Q: The target is dethiobiotin synthetase from cyanobacteria, possibly just one domain of it. Its sequence is: MNYDTARKVLIDQAITNLDNPDALLTRMQQGKPPVPGQITSILLALKVAFEALKEATTLDRELTYALYLLSLRTQQLFAIGRKNGIDWPPLFKEDLLRISAACESIFSGTWQNS

The starting binder is an antibody Fv: VH: QVQLQQSGPRLVRPSQTLSLTCAISGDSVSSSSSAWSWIRQSPSRGLEWLGRTIYYQEWWDDYAVSVKSRITVNPDTSRNQFTLQLNSVTPEDTALYYCARSRIEGFVINGYFDYWGQGTLVTVSS VL: QSALTQPASVSGSPGQSITISCTGTSSDVGALDLVSWYQQHPDKAPKVLLYEATKRASGVSSRFSGSKSGNTASLTISGLQAEDQADYHCSSVQLDNSRVFGGGTKLTVL

In silico complex, binder last:
């Protein structure tokens, strides 16, 4: 698989629109857990993007926004959901921490073990 | 200990439906910690993942693009088993068919198959 | 996406180490962290040896080890034994969560 495909996956999961009703951010806004395999796809795409970008000095704006949403907005939605009585699945917080660490790895250029 | 026991016919005629069953002991087909797959093996193509079923709040299915139009994987919770149906078979579907389990940790599908059925050789010929 | 490439065969003598490669086809992709390795003896189902590129499955000898670099994952068998004669398969996960397998490697112990 290649960087262009991984980039599209990350953007599609993070940036909500009518074409992606099951995007991670969309589902979390609705108080819904991820679709089975969704976190695997995101983590794999993040690793692919890291390997392609680790020597780069710039990131494109759309990808940067997607990484912000995946790393920070998901944490906010998790916290809001818990406050509002959403019973998130077991280990979902751990999955979001893995995503955050992978996003940090892309920003820093050094892979952060989760 | 988890065991997967396969059953089904060994010979299928072209254009018919291939139907195989995988009975599970030591785990549940509806366990939200497990994914249930079909994989086949032939000399020309090696190992090929065909599809899987997962229960989490509802049933979720994923199929390989190469067979997506012809395949169905059906769970049966009352018998604790799952089946493969592959429609409109051709001689290219002749293979050794396996069922297999993989673990789900959170919403990350674990990347390996830890238990396999014994295999069923299915020949598609006139 | 592309199939994983393995050598068709490798051989070694008892006590030696051998390495089997598993190479992705995309030059933009180096993420083989989800590679798993399977051993298959004749007329038997595959048995998992390694997962996540380097982790040994329960009960697997420390003679089996894994590594990755760039687009290539590797299985190394040290202290080769007659019982290691088998087919070896690598597998990885695609972005759509489908699975792909390498073509397999026949290991002959001389």
């Amino acid at each position: 698989m290649n960087y262009d495909t991984a980039r599209k996956v990350l953007i599609d999961q993070a940036i909500t629109n009518l074409d992606n009703p099951d995007a991670l951010l969309t589902r979390m806004q609705q108080g819904k857990p991820p679709v089975p395999g969704q976190i695997t796809s995101i983590l794999l795409a993040l690793k692919v993007a890291f390997e392609a970008l680790k020597e780069a000095t710039t990131l494109d704006r759309e990808l940067t926004y997607a990484l912000y949403l995946l790393s920070l907005r998901t944490q906010q939605l998790f916290a809001i959901g818990r406050k509002n009585g959403i019973d998130w699945p077991p280990l979902f917080k751990e999955d979001l921490l893995r995503i955050s660490a992978a996003c940090e790895s892309i920003f820093s250029g050094t892979w952060q073990n989760s | 200990q988890v065991q997967l026991q396969q059953s089904g016919p060994r010979l299928v005629r072209p254009s018919q439906t291939l139907s195989l069953t995988c009975a599970i002991s030591g785990d549940s087909v509806s366990s939200s910690s497990s994914a249930w797959s079909w994989i086949r093996q032939s000399p020309s193509r090696g190992l090929e993942w065909l599809g899987r079923t997962i229960y989490y709040q509802e049933w979720w299915d994923d199929y390989a693009v190469s067979v997506k139009s012809r395949i169905t994987v059906n769970p049966d919770t009352s018998r604790n088993q799952f089946t493969l149906q592959l429609n409109s078979v051709t001689p290219e579907d002749t293979a050794l068919y396996y069922c297999a389990r993989s673990r789900i940790e959170g919403f990350v599908i674990n990347g390996y198959f830890d238990y396999w059925g014994q295999g069923t050789l299915v020949t598609v010929s006139s | 996406q592309s199939a994983l490439t393995q050598p068709a065969s490798v051989s070694g003598s008892p006590g030696q180490s051998i390495t089997i490669s598993c190479t992705g086809t995309s030059s933009d992709v180096g993420a083989l962290d989800l590679v798993s390795w399977y051993q298959q003896h004749p007329d038997k189902a595959p048995k998992v040896l390694l997962y996540e590129a380097t982790k040994r499955a329960s009960g697997v000898s420390s003679r089996f080890s894994g590594s990755k670099s760039g687009n290539t994952a590797s299985l190394t068998i040290s202290g080769l034994q007659a019982e290691d004669q088998a087919d070896y398969h690598c597998s990885s996960v695609q972005l759509d969560n489908s699975r792909v397998f390498g073509g397999g490697t026949k290991l002959t112990v001389l």

What site does it cover?

A: A proline-rich loop surface, including target Pro33, Pro34, Pro36 and Pro89, lies against the heavy chain. Neighbouring helices, carrying target Thr5, Ser41, Leu44 and Ala45, meet the light chain. The structures are predicted, and every binding verdict is computed from them rather than measured. Numbering runs sequentially along each chain, and each mutant is built on and compared with the baseline, the best design so far.

Q: Is heavy-chain Y56F a gain or a loss for binding?

A: A predicted loss. In CDR-H2, heavy-chain Tyr56 rests against target Pro33 and Pro89. Phenylalanine lacks only the hydroxyl, but this mutant cannot be placed reliably on the target, so the cause is uncertain. The starting design remains the baseline.

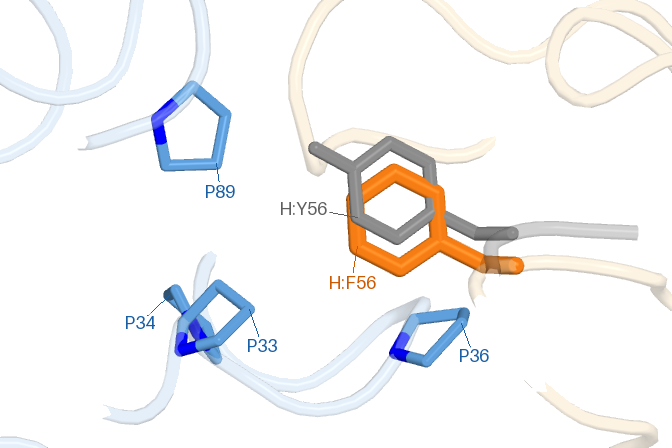
Heavy-chain Y56F, with the old side chain gray, the new one orange, and target Pro33, Pro34, Pro36 and Pro89 blue. Each close-up shows one of several predicted models, with close polar atoms joined by dashes; some don't hold up in repeat predictions, and the text doesn't count them.

Q: What affinity change is expected for heavy-chain V108R/light-chain N97L?

A: A large increase, and this becomes the baseline. In CDR-H3, heavy-chain Arg108 keeps valine's contact with target Ile39 and adds a salt bridge to Asp95, despite the target's positive Arg98 nearby. In CDR-L3, light-chain Leu97 gives up asparagine's hydrogen bonds to target Gly37 and Ser41, and fits against Gly37, Thr40 and Ser41. Elsewhere, light-chain Ser27 gains a hydrogen bond to the backbone of target Met1, and light-chain Val29 meets target Glu51. Both charge pairing and nonpolar packing could help; this mutant alone cannot separate them.

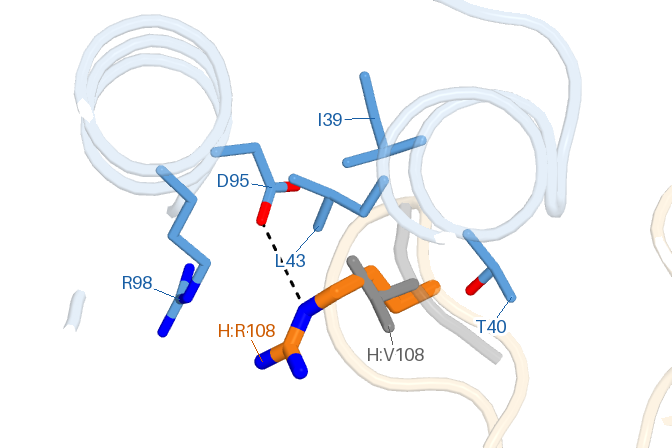
Heavy-chain V108R with target Ile39, Thr40, Leu43, Asp95 and Arg98.

Q: Would heavy-chain Y56F/light-chain S27N be a step backward?

A: Yes, predicted binding worsens, so neither replacement is kept. Both preserve the local contacts: heavy-chain Phe56 with target Pro33 and Pro36, and light-chain Asn27, in CDR-L1, with target Met1. Light-chain Leu32 gains contacts with target Leu43 and Leu44, but light-chain Val29 leaves target Glu51, and light-chain Leu95 loses its backbone hydrogen bond to target Ser41. Those losses may matter, though neither replacement can be singled out.

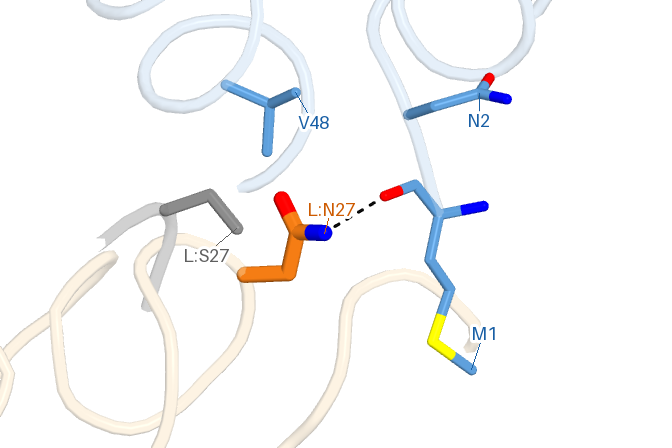
Light-chain S27N, with the old binder overlaid on the new pose, beside target Met1, Asn2 and Val48.

Q: Is the heavy-chain F107L mutant a poorer binder than the baseline?

A: No, it is predicted to bind better, and it becomes the baseline. In CDR-H3, heavy-chain Phe107 touches target Pro33, Pro34, Ile39 and Pro89. Leucine keeps only Pro34 and Pro89, along with the backbone hydrogen bond to target Gly37. Meanwhile, heavy-chain Arg108 gains packing against target Asp95. Leucine may let its neighbour settle against that salt-bridge partner, which would explain an improvement despite fewer contacts of its own.

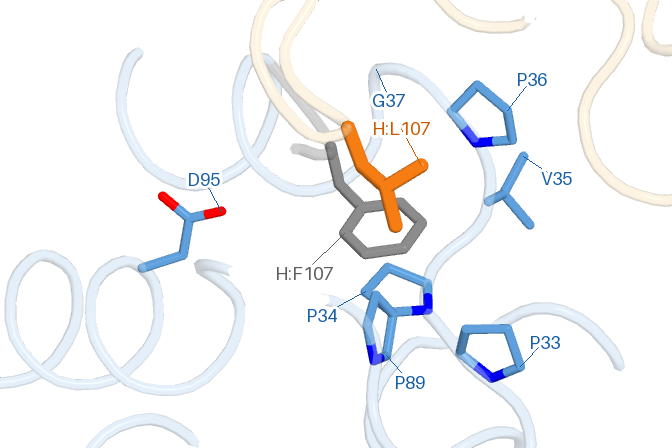
Heavy-chain F107L with target Pro33 through Gly37, Pro89 and Asp95.

Q: Can I order light-chain L95I without worrying about losing binding?

A: Going by the prediction, yes: binding should improve, and the replacement is carried forward. In CDR-L3, light-chain Ile95 retains leucine's contacts with target Met1, Ala6, Leu44 and Ala45, and its backbone hydrogen bond to Ser41. It exchanges target Thr5 for Val9 and Val48. Branching closer to the backbone seems to fit this hydrophobic patch between helices better.

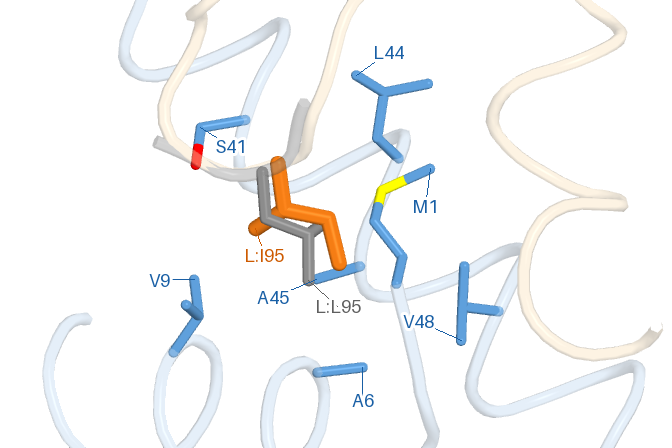
Light-chain L95I with target Met1, Ala6, Val9, Ser41, Leu44, Ala45 and Val48.

Q: Is light-chain A31G predicted to strengthen or weaken binding?

A: Neither; predicted binding stays about the same, and the baseline keeps alanine. Either residue at this CDR-L1 position only grazes target Leu44, so the methyl group probably contributes little. Light-chain Lys68 no longer sits near the like-charged target Lys47, without evident benefit.

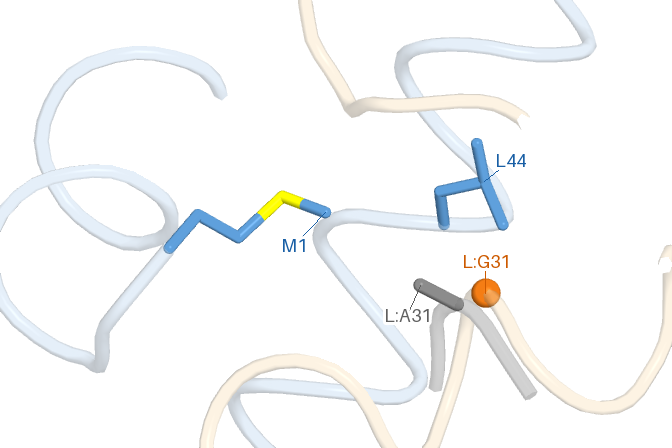
Light-chain A31G with target Met1 and Leu44.

Q: Do you see heavy-chain W60I/G106W as a gain or a loss?

A: A large predicted loss, so both replacements are dropped. In CDR-H2, heavy-chain Trp60 covers target Val35 and Pro36, whereas isoleucine reaches only Pro36. In CDR-H3, heavy-chain Trp106 lies against target Pro90 and Leu91, which glycine hardly reaches. Although that loop also gains contacts with target Pro36, heavy-chain Arg108 loses packing against target Ile39 and Asp95, and light-chain Asp33 loses its salt bridge to target Lys47. Removing one broad ring, inserting another, or both could be responsible.

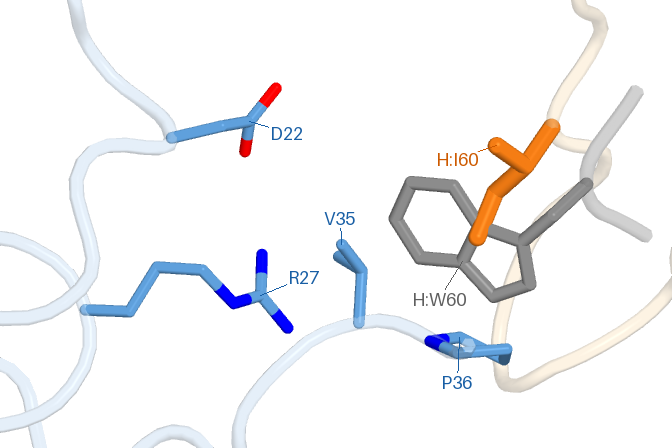
Heavy-chain W60I with target Asp22, Arg27, Val35 and Pro36.

Q: How is affinity expected to change with heavy-chain L107T?

A: It is expected to decrease, so leucine stays. Threonine keeps the contacts with target Pro34 and Pro89 and the backbone bond to Gly37, and adds a hydrogen bond to target Asp95. A smaller, polar side chain may cover the prolines less well, and the new bond may not repay the cost of taking its hydroxyl out of water.

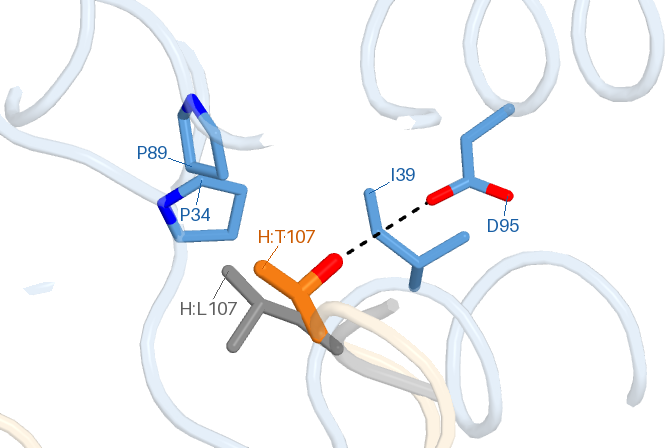
Heavy-chain L107T with target Pro34, Ile39, Pro89 and Asp95.

Q: Would light-chain I95Y set this binder back?

A: Yes, modelled binding worsens greatly, and isoleucine is retained. Tyrosine touches target Met1, Thr5 and Val9 and keeps the backbone bond to Ser41, but loses Ala6, Leu44, Ala45 and Val48. Light-chain Val93 also comes away from target Leu44. The ring appears too bulky for the patch between the helices, and added heavy-chain contacts with the target's prolines do not compensate.

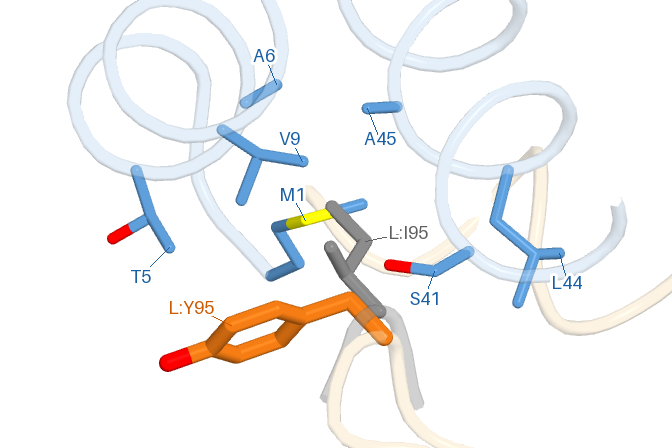
Light-chain I95Y with target Met1, Thr5, Ala6, Val9, Ser41, Leu44 and Ala45.

Q: Does light-chain L97N make a poorer binder than the baseline?

A: Yes, a poorer one in the prediction, so leucine remains. Asparagine touches target Gly37 and hydrogen-bonds to its backbone, but lacks leucine's packing against target Thr40 and Ser41. This reversal isolates one half of the earlier pair, and suggests that covering this surface is worth more than the hydrogen bond.

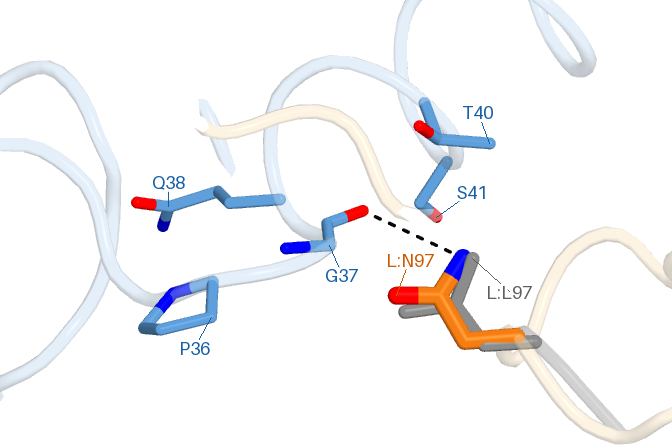
Light-chain L97N with target Pro36, Gly37, Gln38, Thr40 and Ser41.

Q: Could I order light-chain D28Y and expect to keep binding?

A: Yes, binding is predicted to improve, and this is the new baseline. In CDR-L1, light-chain Asp28 hydrogen-bonds to the backbone of target Met1, whereas tyrosine uses its own backbone to bond to target Asn2. Light-chain Val29 now meets target Thr5 and heavy-chain Leu107 meets target Pro36, while light-chain Ser27 leaves target Asn2. The ring has no evident partner, so the contacts do not clearly explain the gain; a shift in the loop's position is one possibility.

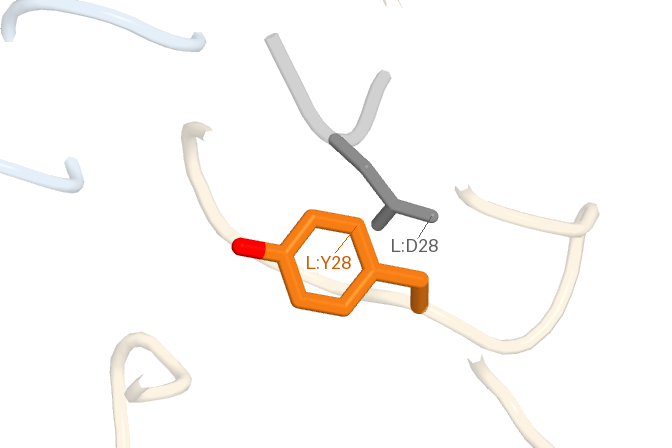
Light-chain D28Y, with the old binder overlaid on the new pose and no target residue near enough to draw.

Q: Should heavy-chain R108I strengthen or weaken binding?

A: It is predicted to weaken it sharply, so arginine stays. In the baseline, heavy-chain Arg108 lies against target Leu91 and Asp95 and forms the salt bridge with Asp95. Isoleucine touches only target Ile39. Losing that reach and charge pairing probably outweighs any relief from repulsion by target Arg98.

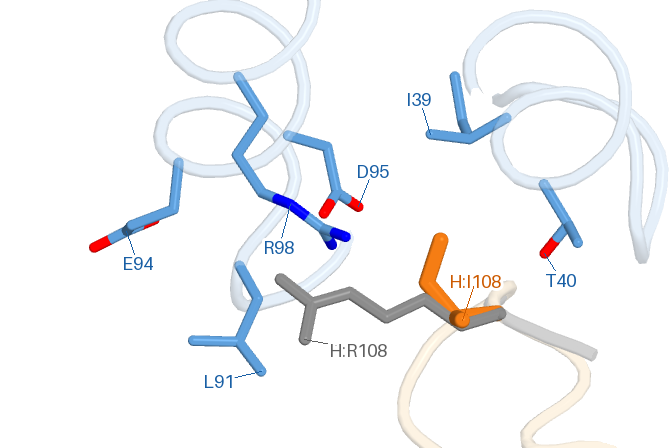
Heavy-chain R108I with target Ile39, Thr40, Leu91, Glu94, Asp95 and Arg98.

Q: Is heavy-chain L107Y/I109L a gain or a loss?

A: Seemingly neither; the prediction is a wash, and the baseline stands. Heavy-chain Tyr107 gives up target Pro36 but adds Ile39, Leu91, Phe92 and Asp95, hydrogen-bonding to Asp95 and the backbones of Leu91 and Phe92. Heavy-chain Leu109 still touches target Pro36 and Gly37 but loses isoleucine's backbone bond to Thr40. Heavy-chain Arg108 gains a salt bridge to target Glu94 while losing packing against Asp95, and light-chain Leu34 leaves target Leu44. Gains and losses may cancel, but each replacement's separate effect is unknown.

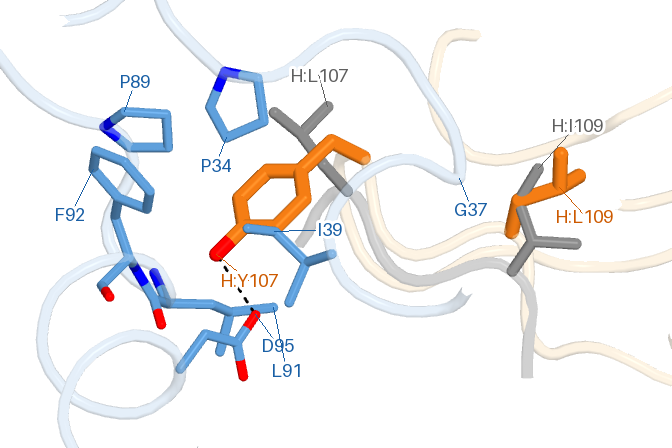
Heavy-chain L107Y/I109L with target Pro34, Gly37, Ile39, Pro89, Leu91, Phe92 and Asp95.

Q: What is the expected affinity change for heavy-chain R108V?

A: A predicted decrease, which leaves the baseline unchanged. Like isoleucine, valine reaches only target Ile39, giving up Leu91 and the salt bridge to Asp95. This reversal supports a contribution from arginine itself in the earlier pair. The contacts do not explain why isoleucine's penalty is larger.

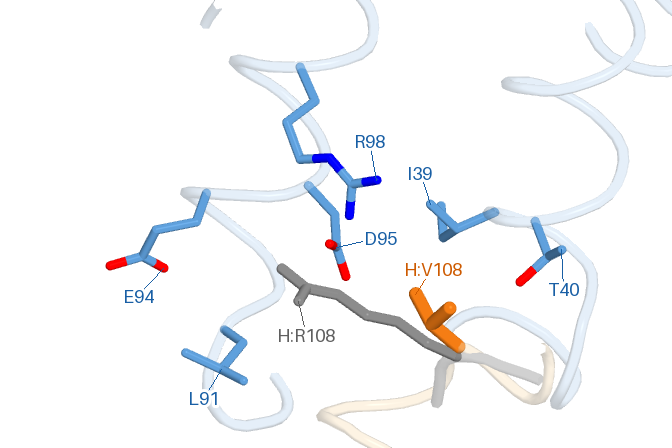
Heavy-chain R108V with target Ile39, Thr40, Leu91, Glu94, Asp95 and Arg98.

Q: Would heavy-chain I54P be a step backward?

A: Yes, computed binding worsens, and isoleucine stays. Both residues touch target Pro36 from CDR-H2, but with proline, nearby heavy-chain Tyr56 trades target Pro36 for Pro89. Proline restricts the backbone and lacks an amide hydrogen, so it may reshape the loop unfavorably.

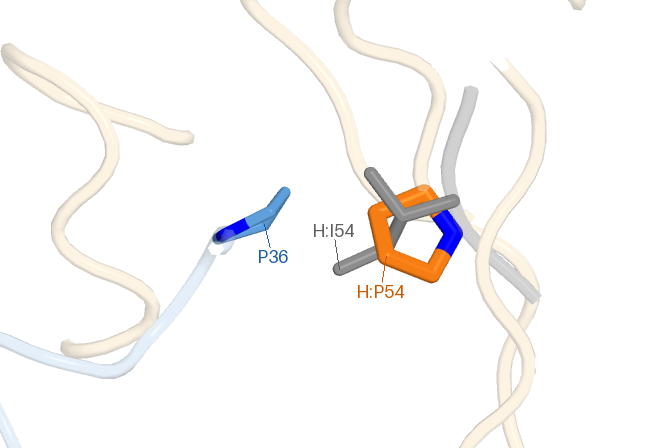
Heavy-chain I54P with target Pro36.

Q: Which design ranks best overall?

A: The one combining heavy-chain F107L/V108R with light-chain D28Y/L95I/N97L. It is predicted to bind far better than the start, and its interface is modelled with confidence. Its sequence is: VH: QVQLQQSGPRLVRPSQTLSLTCAISGDSVSSSSSAWSWIRQSPSRGLEWLGRTIYYQEWWDDYAVSVKSRITVNPDTSRNQFTLQLNSVTPEDTALYYCARSRIEGLRINGYFDYWGQGTLVTVSS VL: QSALTQPASVSGSPGQSITISCTGTSSYVGALDLVSWYQQHPDKAPKVLLYEATKRASGVSSRFSGSKSGNTASLTISGLQAEDQADYHCSSVQIDLSRVFGGGTKLTVL

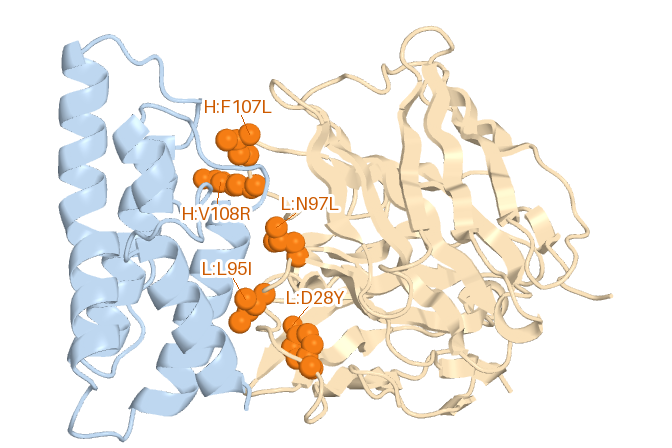
The whole final complex, with the target pale blue, the binder pale orange, and side chains that differ from the start as orange spheres.

Q: What does this target want from a binder?

A: The predictions favor well-fitted hydrophobic side chains, together with a long, positive one at heavy-chain 108, where arginine pairs with target Asp95. Over the target's proline-rich loops, they favor keeping heavy-chain Ile54, Tyr56, Trp60 and Ile109, although the last two are never varied alone. At heavy-chain 107, leucine ranks above phenylalanine and threonine, while tyrosine matches it when paired with heavy-chain I109L.

Against the helices, they favor aliphatic side chains: light-chain Ile95 for the patch around target Val9, Leu44 and Val48, and light-chain Leu97 over target Gly37, Thr40 and Ser41. Tyrosine is preferred to aspartate at light-chain 28, for less certain reasons.

They argue against short nonpolar residues at heavy-chain 108, proline at heavy-chain 54, phenylalanine at heavy-chain 56, the heavy-chain W60I/G106W pair, and a bulky ring at light-chain 95. They also disfavor giving up leucine at heavy-chain 107 or light-chain 97 for a small polar residue, even one that adds a hydrogen bond.